# Substitutions in a minibinder against a Photobacterium orphan protein

The surface covered by this binder, on an orphan protein from Photobacterium, spanned several strands, their adjoining loops and a helix near the end of the target chain. Much of it was hydrophobic, with polar and acidic side chains mixed in.

Target sequence (possibly one domain of the protein): MYIEHKHFKLPNNASEVDVFISPTGDIEVMIEGNQQVLKGDFHNLSFKKMNAGIDLIYKTRSKKSSWDIILTPQDAEMVTKMMNEADENYEIIMRDL

Starting minibinder, 63 residues: HKRKAKLVEARDKDAKGRPFYVFILFWRDKKGNPEHATAITDERGREEVKRLFEDLERLIASQ

This is the structural model for those sequences.
């Protein structure tokens, strides 16, 4: 399995999200009950400690494609592990090509 | 034993427990730059998308 998917409950909103992380370097966040999908290259993410949790920040030169989402510290650590595993899978795949 | 392309299939479930499938084809262009193509489908489309990506893999390998 080369694609990682986890379901999280957000600390502030009681909303739930599905996070998909791919060896292509892509992250997608799907918010339950909302048709909005947050997308980006996960190598451009930054993490900021907040009183409410860990803020995952995706910032681009175009503010239209910028976003952020607050996760618990445990969920932010899981996302970090998912991104590291995706990078490892990418290296394995591309090593043979 | 270098491959020309690598096809990856992943299966997961959406929030309603319905299965969906992701196909990713990885390759390098003639200059060596990494490339990929992605498709997402449900159970009904799985075999058709798989065949299309397998055909694409063979086409890339024939170049």
């Amino acid at each position: 399995m080369y694609i990682e998917h986890k379901h999280f409950k957000l600390p502030n909103n009681a909303s739930e999200v599905d996070v998909f992380i791919s060896p292509t370097g892509d992250i997608e966040v799907m918010i339950e009950g909302n048709q909005q999908v947050l997308k980006g290259d996960f190598h451009n993410l930054s993490f900021k400690k907040m009183n409410a949790g860990i803020d995952l920040i995706y910032k681009t030169r175009s503010k239209k494609s910028s976003w952020d989402i607050i996760l618990t510290p445990q969920d932010a650590e899981m996302v970090t592990k998912m991104m590291n595993e995706a990078d490892e899978n990418y290296e394995i795949i591309m090593r043979d090509l | 034993h270098k491959r020309k392309a690598k096809l990856v299939e992943a299966r997961d479930k959406d929030a309603k427990g319905r299965p969906f499938y992701v196909f990713i084809l990885f390759w390098r262009d003639k200059k060596g730059n990494p490339e990929h193509a992605t498709a997402i489908t449900d159970e009904r489309g799985r075999e058709e998308v798989k065949r299309l990506f397998e055909d694409l893999e063979r086409l890339i390998a024939s170049q």

On the binder's first strand, K6, V8, A10 and D12 met target I93, Y2, I3 and H5, respectively. On its second strand, F20, V22 and I24 lay against target F20, I3 and T24, while binder F26 and R28 reached the target helix. Binder H36, on the third strand, also touched target T24.

Each design was made from, and compared with, the best one so far, called the current lead. All structures and changes in binding described here were computed, and none was measured.

## 1. F26Y

F26Y gave a predicted loss in binding. Binder F26 sat between target loop residues P23 and T24 and helix residues Y90, I93 and M94. Tyrosine kept these contacts except the one with P23. Its hydroxyl is costly to bury without a partner, which may explain a poorer fit in this largely nonpolar site.

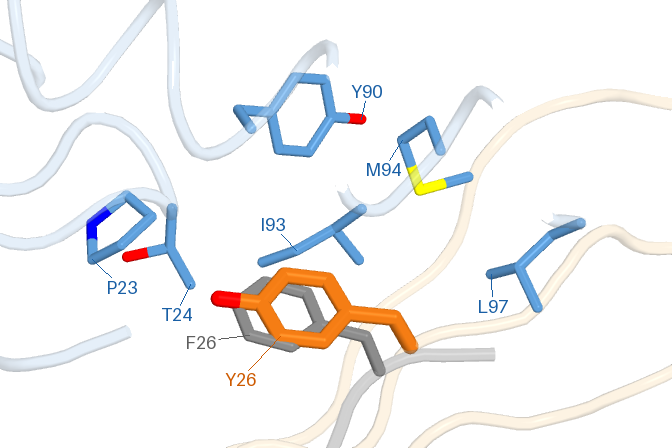
F26Y is shown with target P23, T24, Y90, I93 and M94, with the old side chain gray, the new one orange and target residues blue. Each close-up shows one of several predicted models, with close polar atoms joined by dashes; the discussion ignores those that don't recur across predictions.

## 2. H36G

H36G was predicted to be neutral and was not kept. Glycine gave up most of the histidine's contact with target T24. Elsewhere, binder A10 shifted from target I3 to M1, and binder A15 and F20 picked up target H7 and H5, while binder K6 and D12 lost their packing against target I93 and H5. The histidine appeared dispensable, though the new contacts may have compensated.

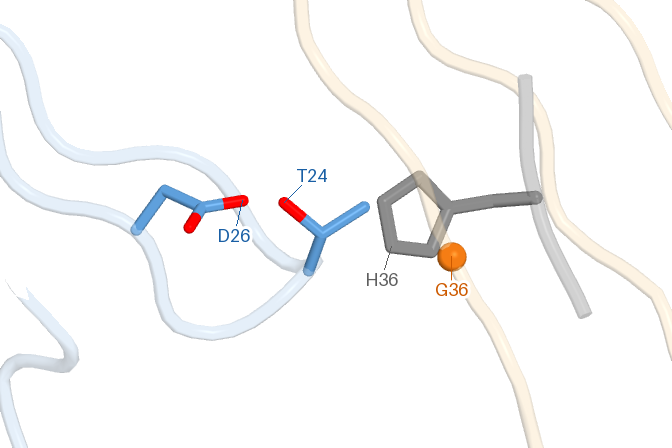
H36G is shown beside target T24 and D26.

## 3. F26L

The calculation disfavored F26L. Leucine still reached target Y90, I93 and M94 but let go of P23 and T24, and binder K6 gained a contact with target L97. The smaller side chain seemed unable to bridge helix and loop as the phenyl ring had.

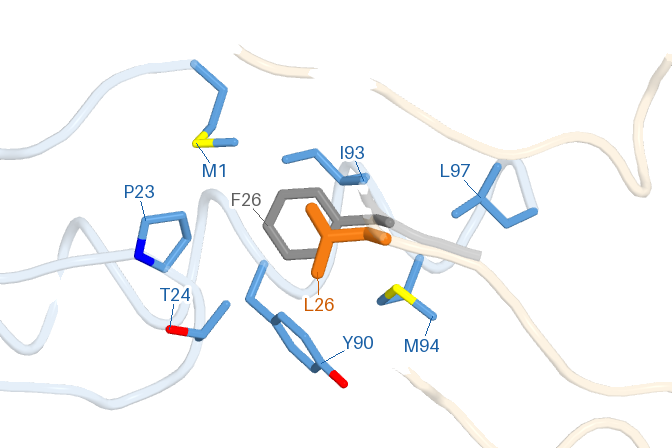
F26L is shown among target P23, T24, Y90, I93, M94 and L97.

## 4. P34Q

P34Q made a poorer predicted binder. Proline, on the binder's third strand, only grazed target Y90 and M94, whereas glutamine rested against both and hydrogen-bonded to Y90. However, binder R28 lost its packing against target M94. That loss, or the removal of proline's backbone constraint, may have outweighed the new hydrogen bond.

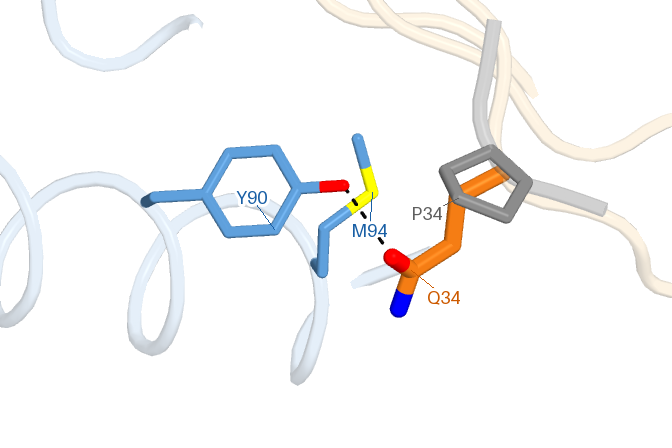
P34Q is shown next to target Y90 and M94.

## 5. R11A

R11A left predicted binding essentially unchanged, so the starting design remained the current lead. This first-strand arginine had no stable contact with the target, and alanine merely brushed target M1. Side chains alternate between the faces of a strand, so a residue flanked by interface positions can contribute little itself.

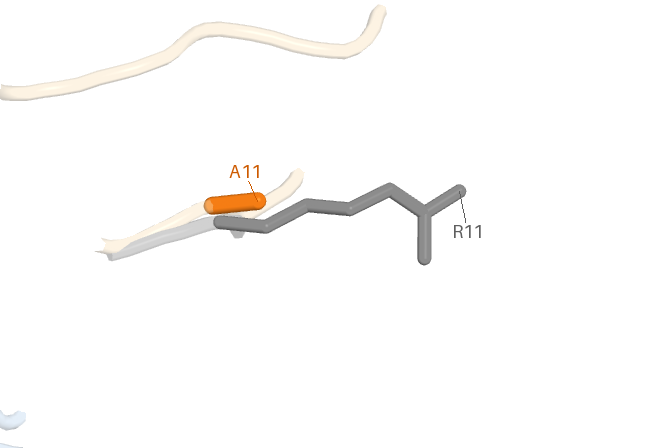
R11A is shown with no target residue near enough to draw.

## 6. K4M+F26S

K4M+F26S produced a large predicted loss. Binder K4, in a loop, had only skimmed target L97, while binder F26 had filled the site between target loop and helix. The variant could not be placed reliably on the target, so its contacts were unknown. Replacing the ring with a small polar serine was the likelier cause, given designs 1 and 3, but neither substitution was tested alone.

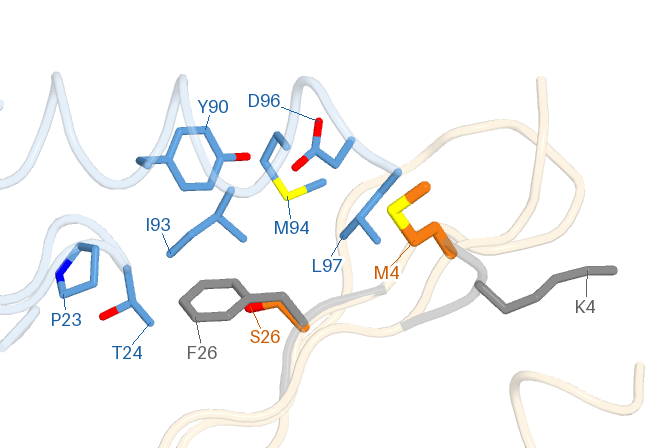
K4M+F26S is shown laid onto the earlier design's pose, near target P23, T24, Y90, I93, M94, D96 and L97.

## 7. V8I+A15P

V8I+A15P was favored by the calculation and became the current lead. At binder position 8, the larger isoleucine preserved the contact with target Y2. In a binder loop, A15 had scarcely reached target D18, whereas proline settled against target M30. Added nonpolar surface and a stiffer loop were both plausible benefits, and the gain could not be assigned to either substitution.

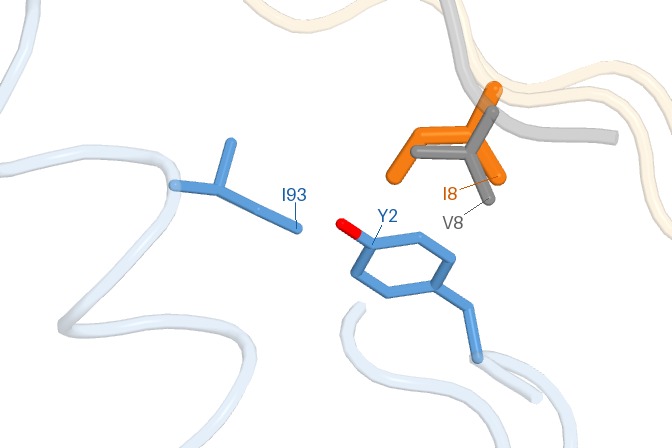
V8I is shown with target Y2 and I93.

## 8. A10S

A10S was expected neither to help nor to hurt, and it was not carried forward. Serine lay against target I3 as alanine had, suggesting that this first-strand position tolerated a hydroxyl on a small side chain.

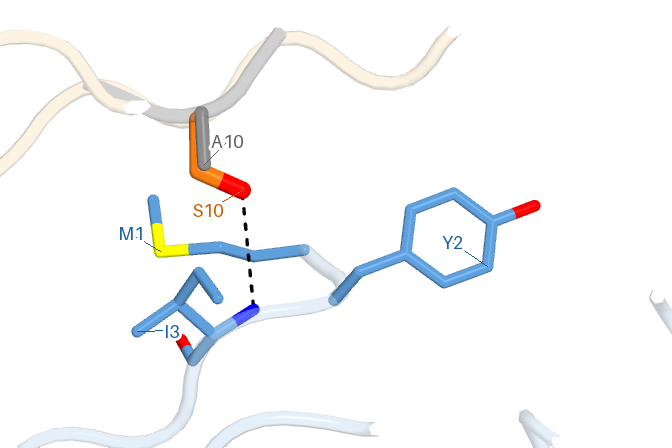
A10S is shown beside target M1, Y2 and I3.

## 9. D12L

D12L brought a predicted gain and joined V8I+A15P in the current lead. Aspartate had touched and hydrogen-bonded to target H5, while leucine instead met target I3 and F20. Binder F20 also gained contact with target M30, and binder V22 and I24 with target I3 (for V22, a contact seen earlier in the starting design). A continuous hydrophobic patch was probably worth more than a hydrogen bond for which water competes.

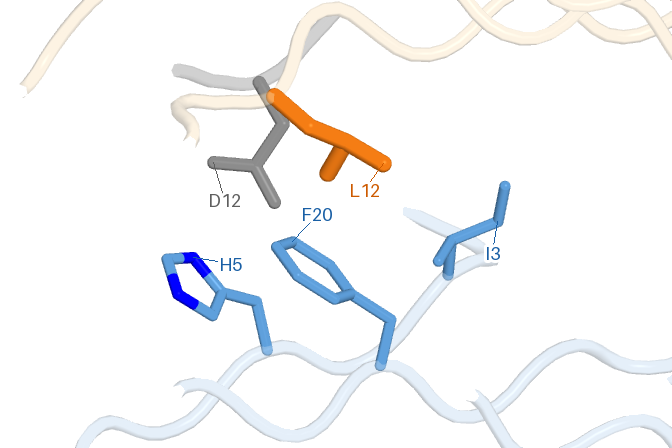
D12L is shown with target I3, H5 and F20.

## 10. A10L

A10L was predicted to be strongly deleterious. Leucine still contacted target I3, but binder F20 lost target M30. That change alone hardly explained so large an effect. Since serine had been tolerated here, the bulkier leucine may have wedged apart closely fitting surfaces.

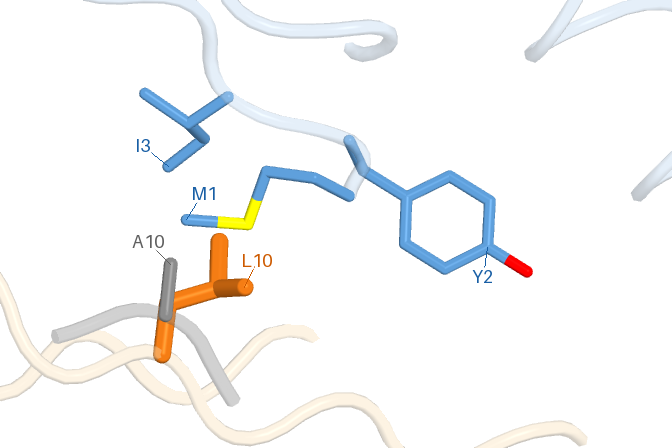
A10L is shown against target M1, Y2 and I3.

## 11. P15H+V22M

P15H+V22M made a far poorer predicted binder. In the current lead, binder P15 rested on target D18 and M30, and binder V22 on target I3. The variant's position on the target was too uncertain to assign contacts. Histidine may have loosened the loop, or the longer methionine may have crowded target I3, but the pair could not be disentangled.

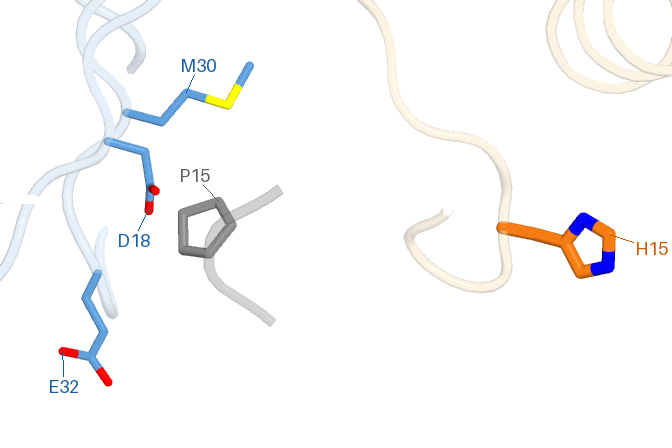
P15H is shown laid onto the earlier design's pose, near target D18, M30 and E32.

## 12. F26L+R28I

The calculation strongly disfavored F26L+R28I. Binder F26 had bridged the target loop and helix, while binder R28 had lain along target M94 and L97 and hydrogen-bonded to their backbone. No trustworthy arrangement emerged for the variant. Isoleucine's side chain cannot form such bonds, and F26L alone had cost less, so losing the arginine probably added to the damage, although that comparison involved an earlier lead.

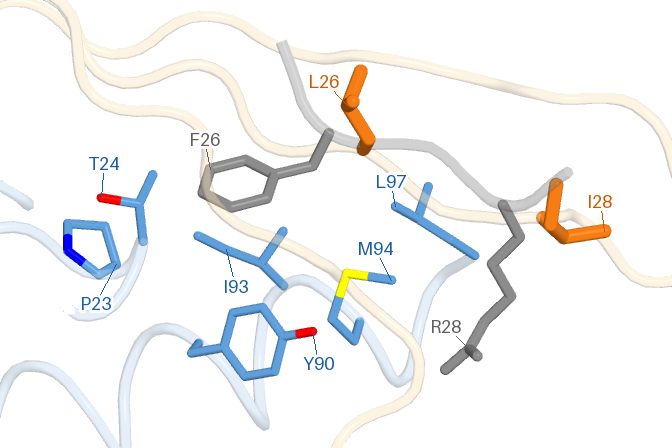
F26L+R28I is shown laid onto the earlier design's pose, with target P23, T24, Y90, I93, M94 and L97.

## 13. K4H+I24E

K4H+I24E was expected to hurt binding. In the current lead, binder K4 contacted target D96 and L97 and hydrogen-bonded to the D96 backbone, whereas histidine only grazed L97. Glutamate at binder position 24 retained contact with target I3 and T24 and added a hydrogen bond to target S22, but binder L12 lost target I3. A charge beside the hydrophobic patch, the loss of the lysine's contacts, or both could have been responsible.

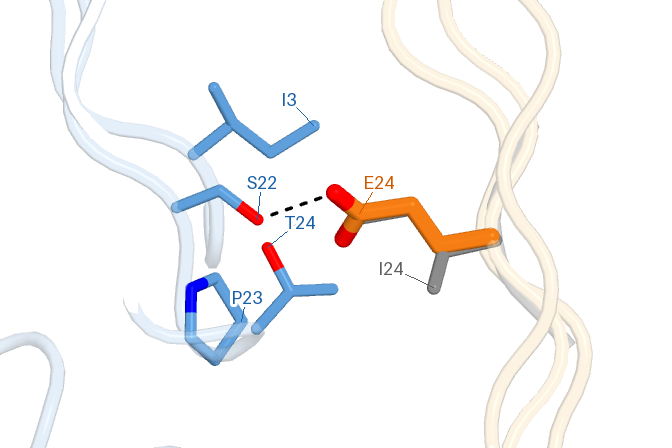
I24E is shown with target I3, S22, P23 and T24.

## 14. I40T+E57K

I40T+E57K made a better predicted binder, and both substitutions entered the current lead. Binder I40, on the third strand, had lightly touched target E28, and threonine made no lasting contact. Binder position 57, in the helix, had no stable target contact as either glutamate or lysine. The contacts did not explain the gain, and neither substitution was tested separately.

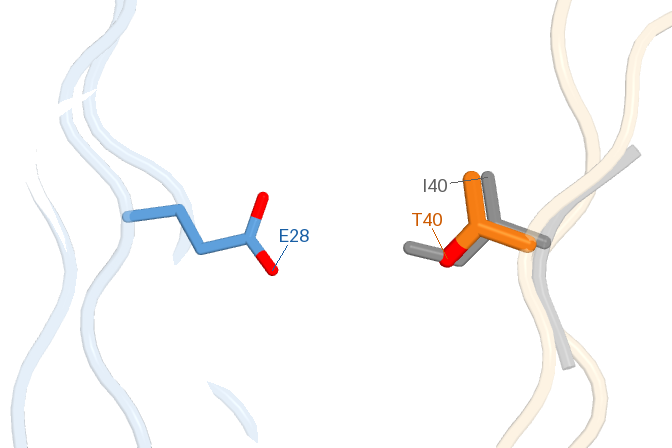
I40T is shown near target E28.

## 15. A10S

A10S, made this time in the updated lead, was again predicted to be neutral and was not kept. Serine maintained contact with target I3 and hydrogen-bonded to its backbone, while binder K4 lost its hydrogen bond to the backbone of target D96. These changes may have offset each other, or each may have mattered little.

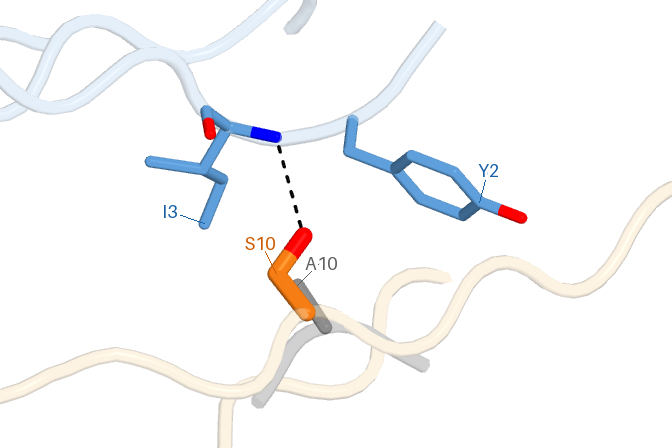
A10S is shown with target Y2 and I3.

## 16. I24V

I24V gave no appreciable predicted gain or loss, leaving the current lead in place. The shorter valine stayed against target T24 but no longer reached target I3. Binder A10, L12 and V22 may have covered I3 well enough without it.

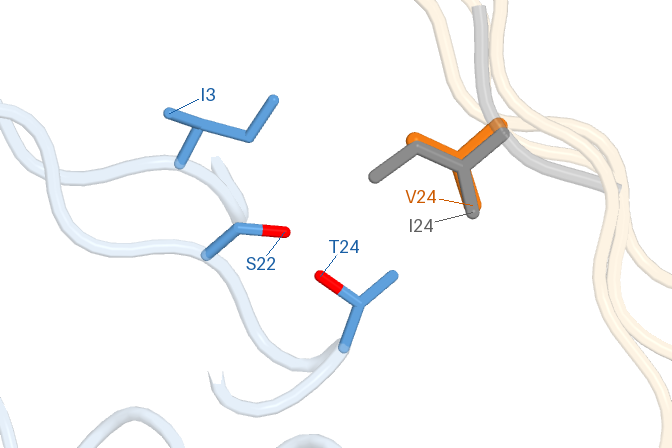
I24V is shown beside target I3, S22 and T24.

## The final design and what the predictions favored

The best design overall was design 14, which carried V8I+D12L+A15P+I40T+E57K. It showed a large predicted gain over the start, and its interface was modelled with confidence.

Final sequence: HKRKAKLIEARLKDPKGRPFYVFILFWRDKKGNPEHATATTDERGREEVKRLFEDLKRLIASQ

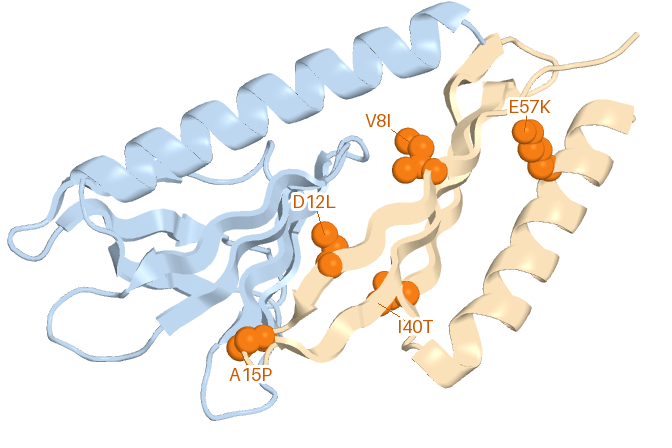
The whole final complex is shown with the target pale blue, the binder pale orange and the side chains that differ from the start as orange spheres.

At the target helix, the predictions favored phenylalanine at binder position 26, spanning from target P23 and T24 to Y90, I93 and M94. They also supported keeping binder R28 and K4, whose long basic side chains reached the backbone at the target's chain end, although both were changed only in pairs.

Over target Y2, I3, F20 and M30, the predictions favored a fitted hydrophobic surface, with leucine at binder position 12 and a small residue, alanine or serine, at position 10. Binder F20, V22 and either isoleucine or valine at position 24 completed that surface. Binder I8 with P15 was favored as a pair, as was T40 with K57, while binder R11 and H36 appeared replaceable.

The calculation argued against shrinking binder F26 or adding a hydroxyl to it, placing a bulky residue at position 10, and exchanging P34 for glutamine. It also disfavored the pairs P15H+V22M and K4H+I24E. Designs that added a hydrogen bond brought no predicted gain, which suggested that this surface was better served by nonpolar side chains sized to the available space.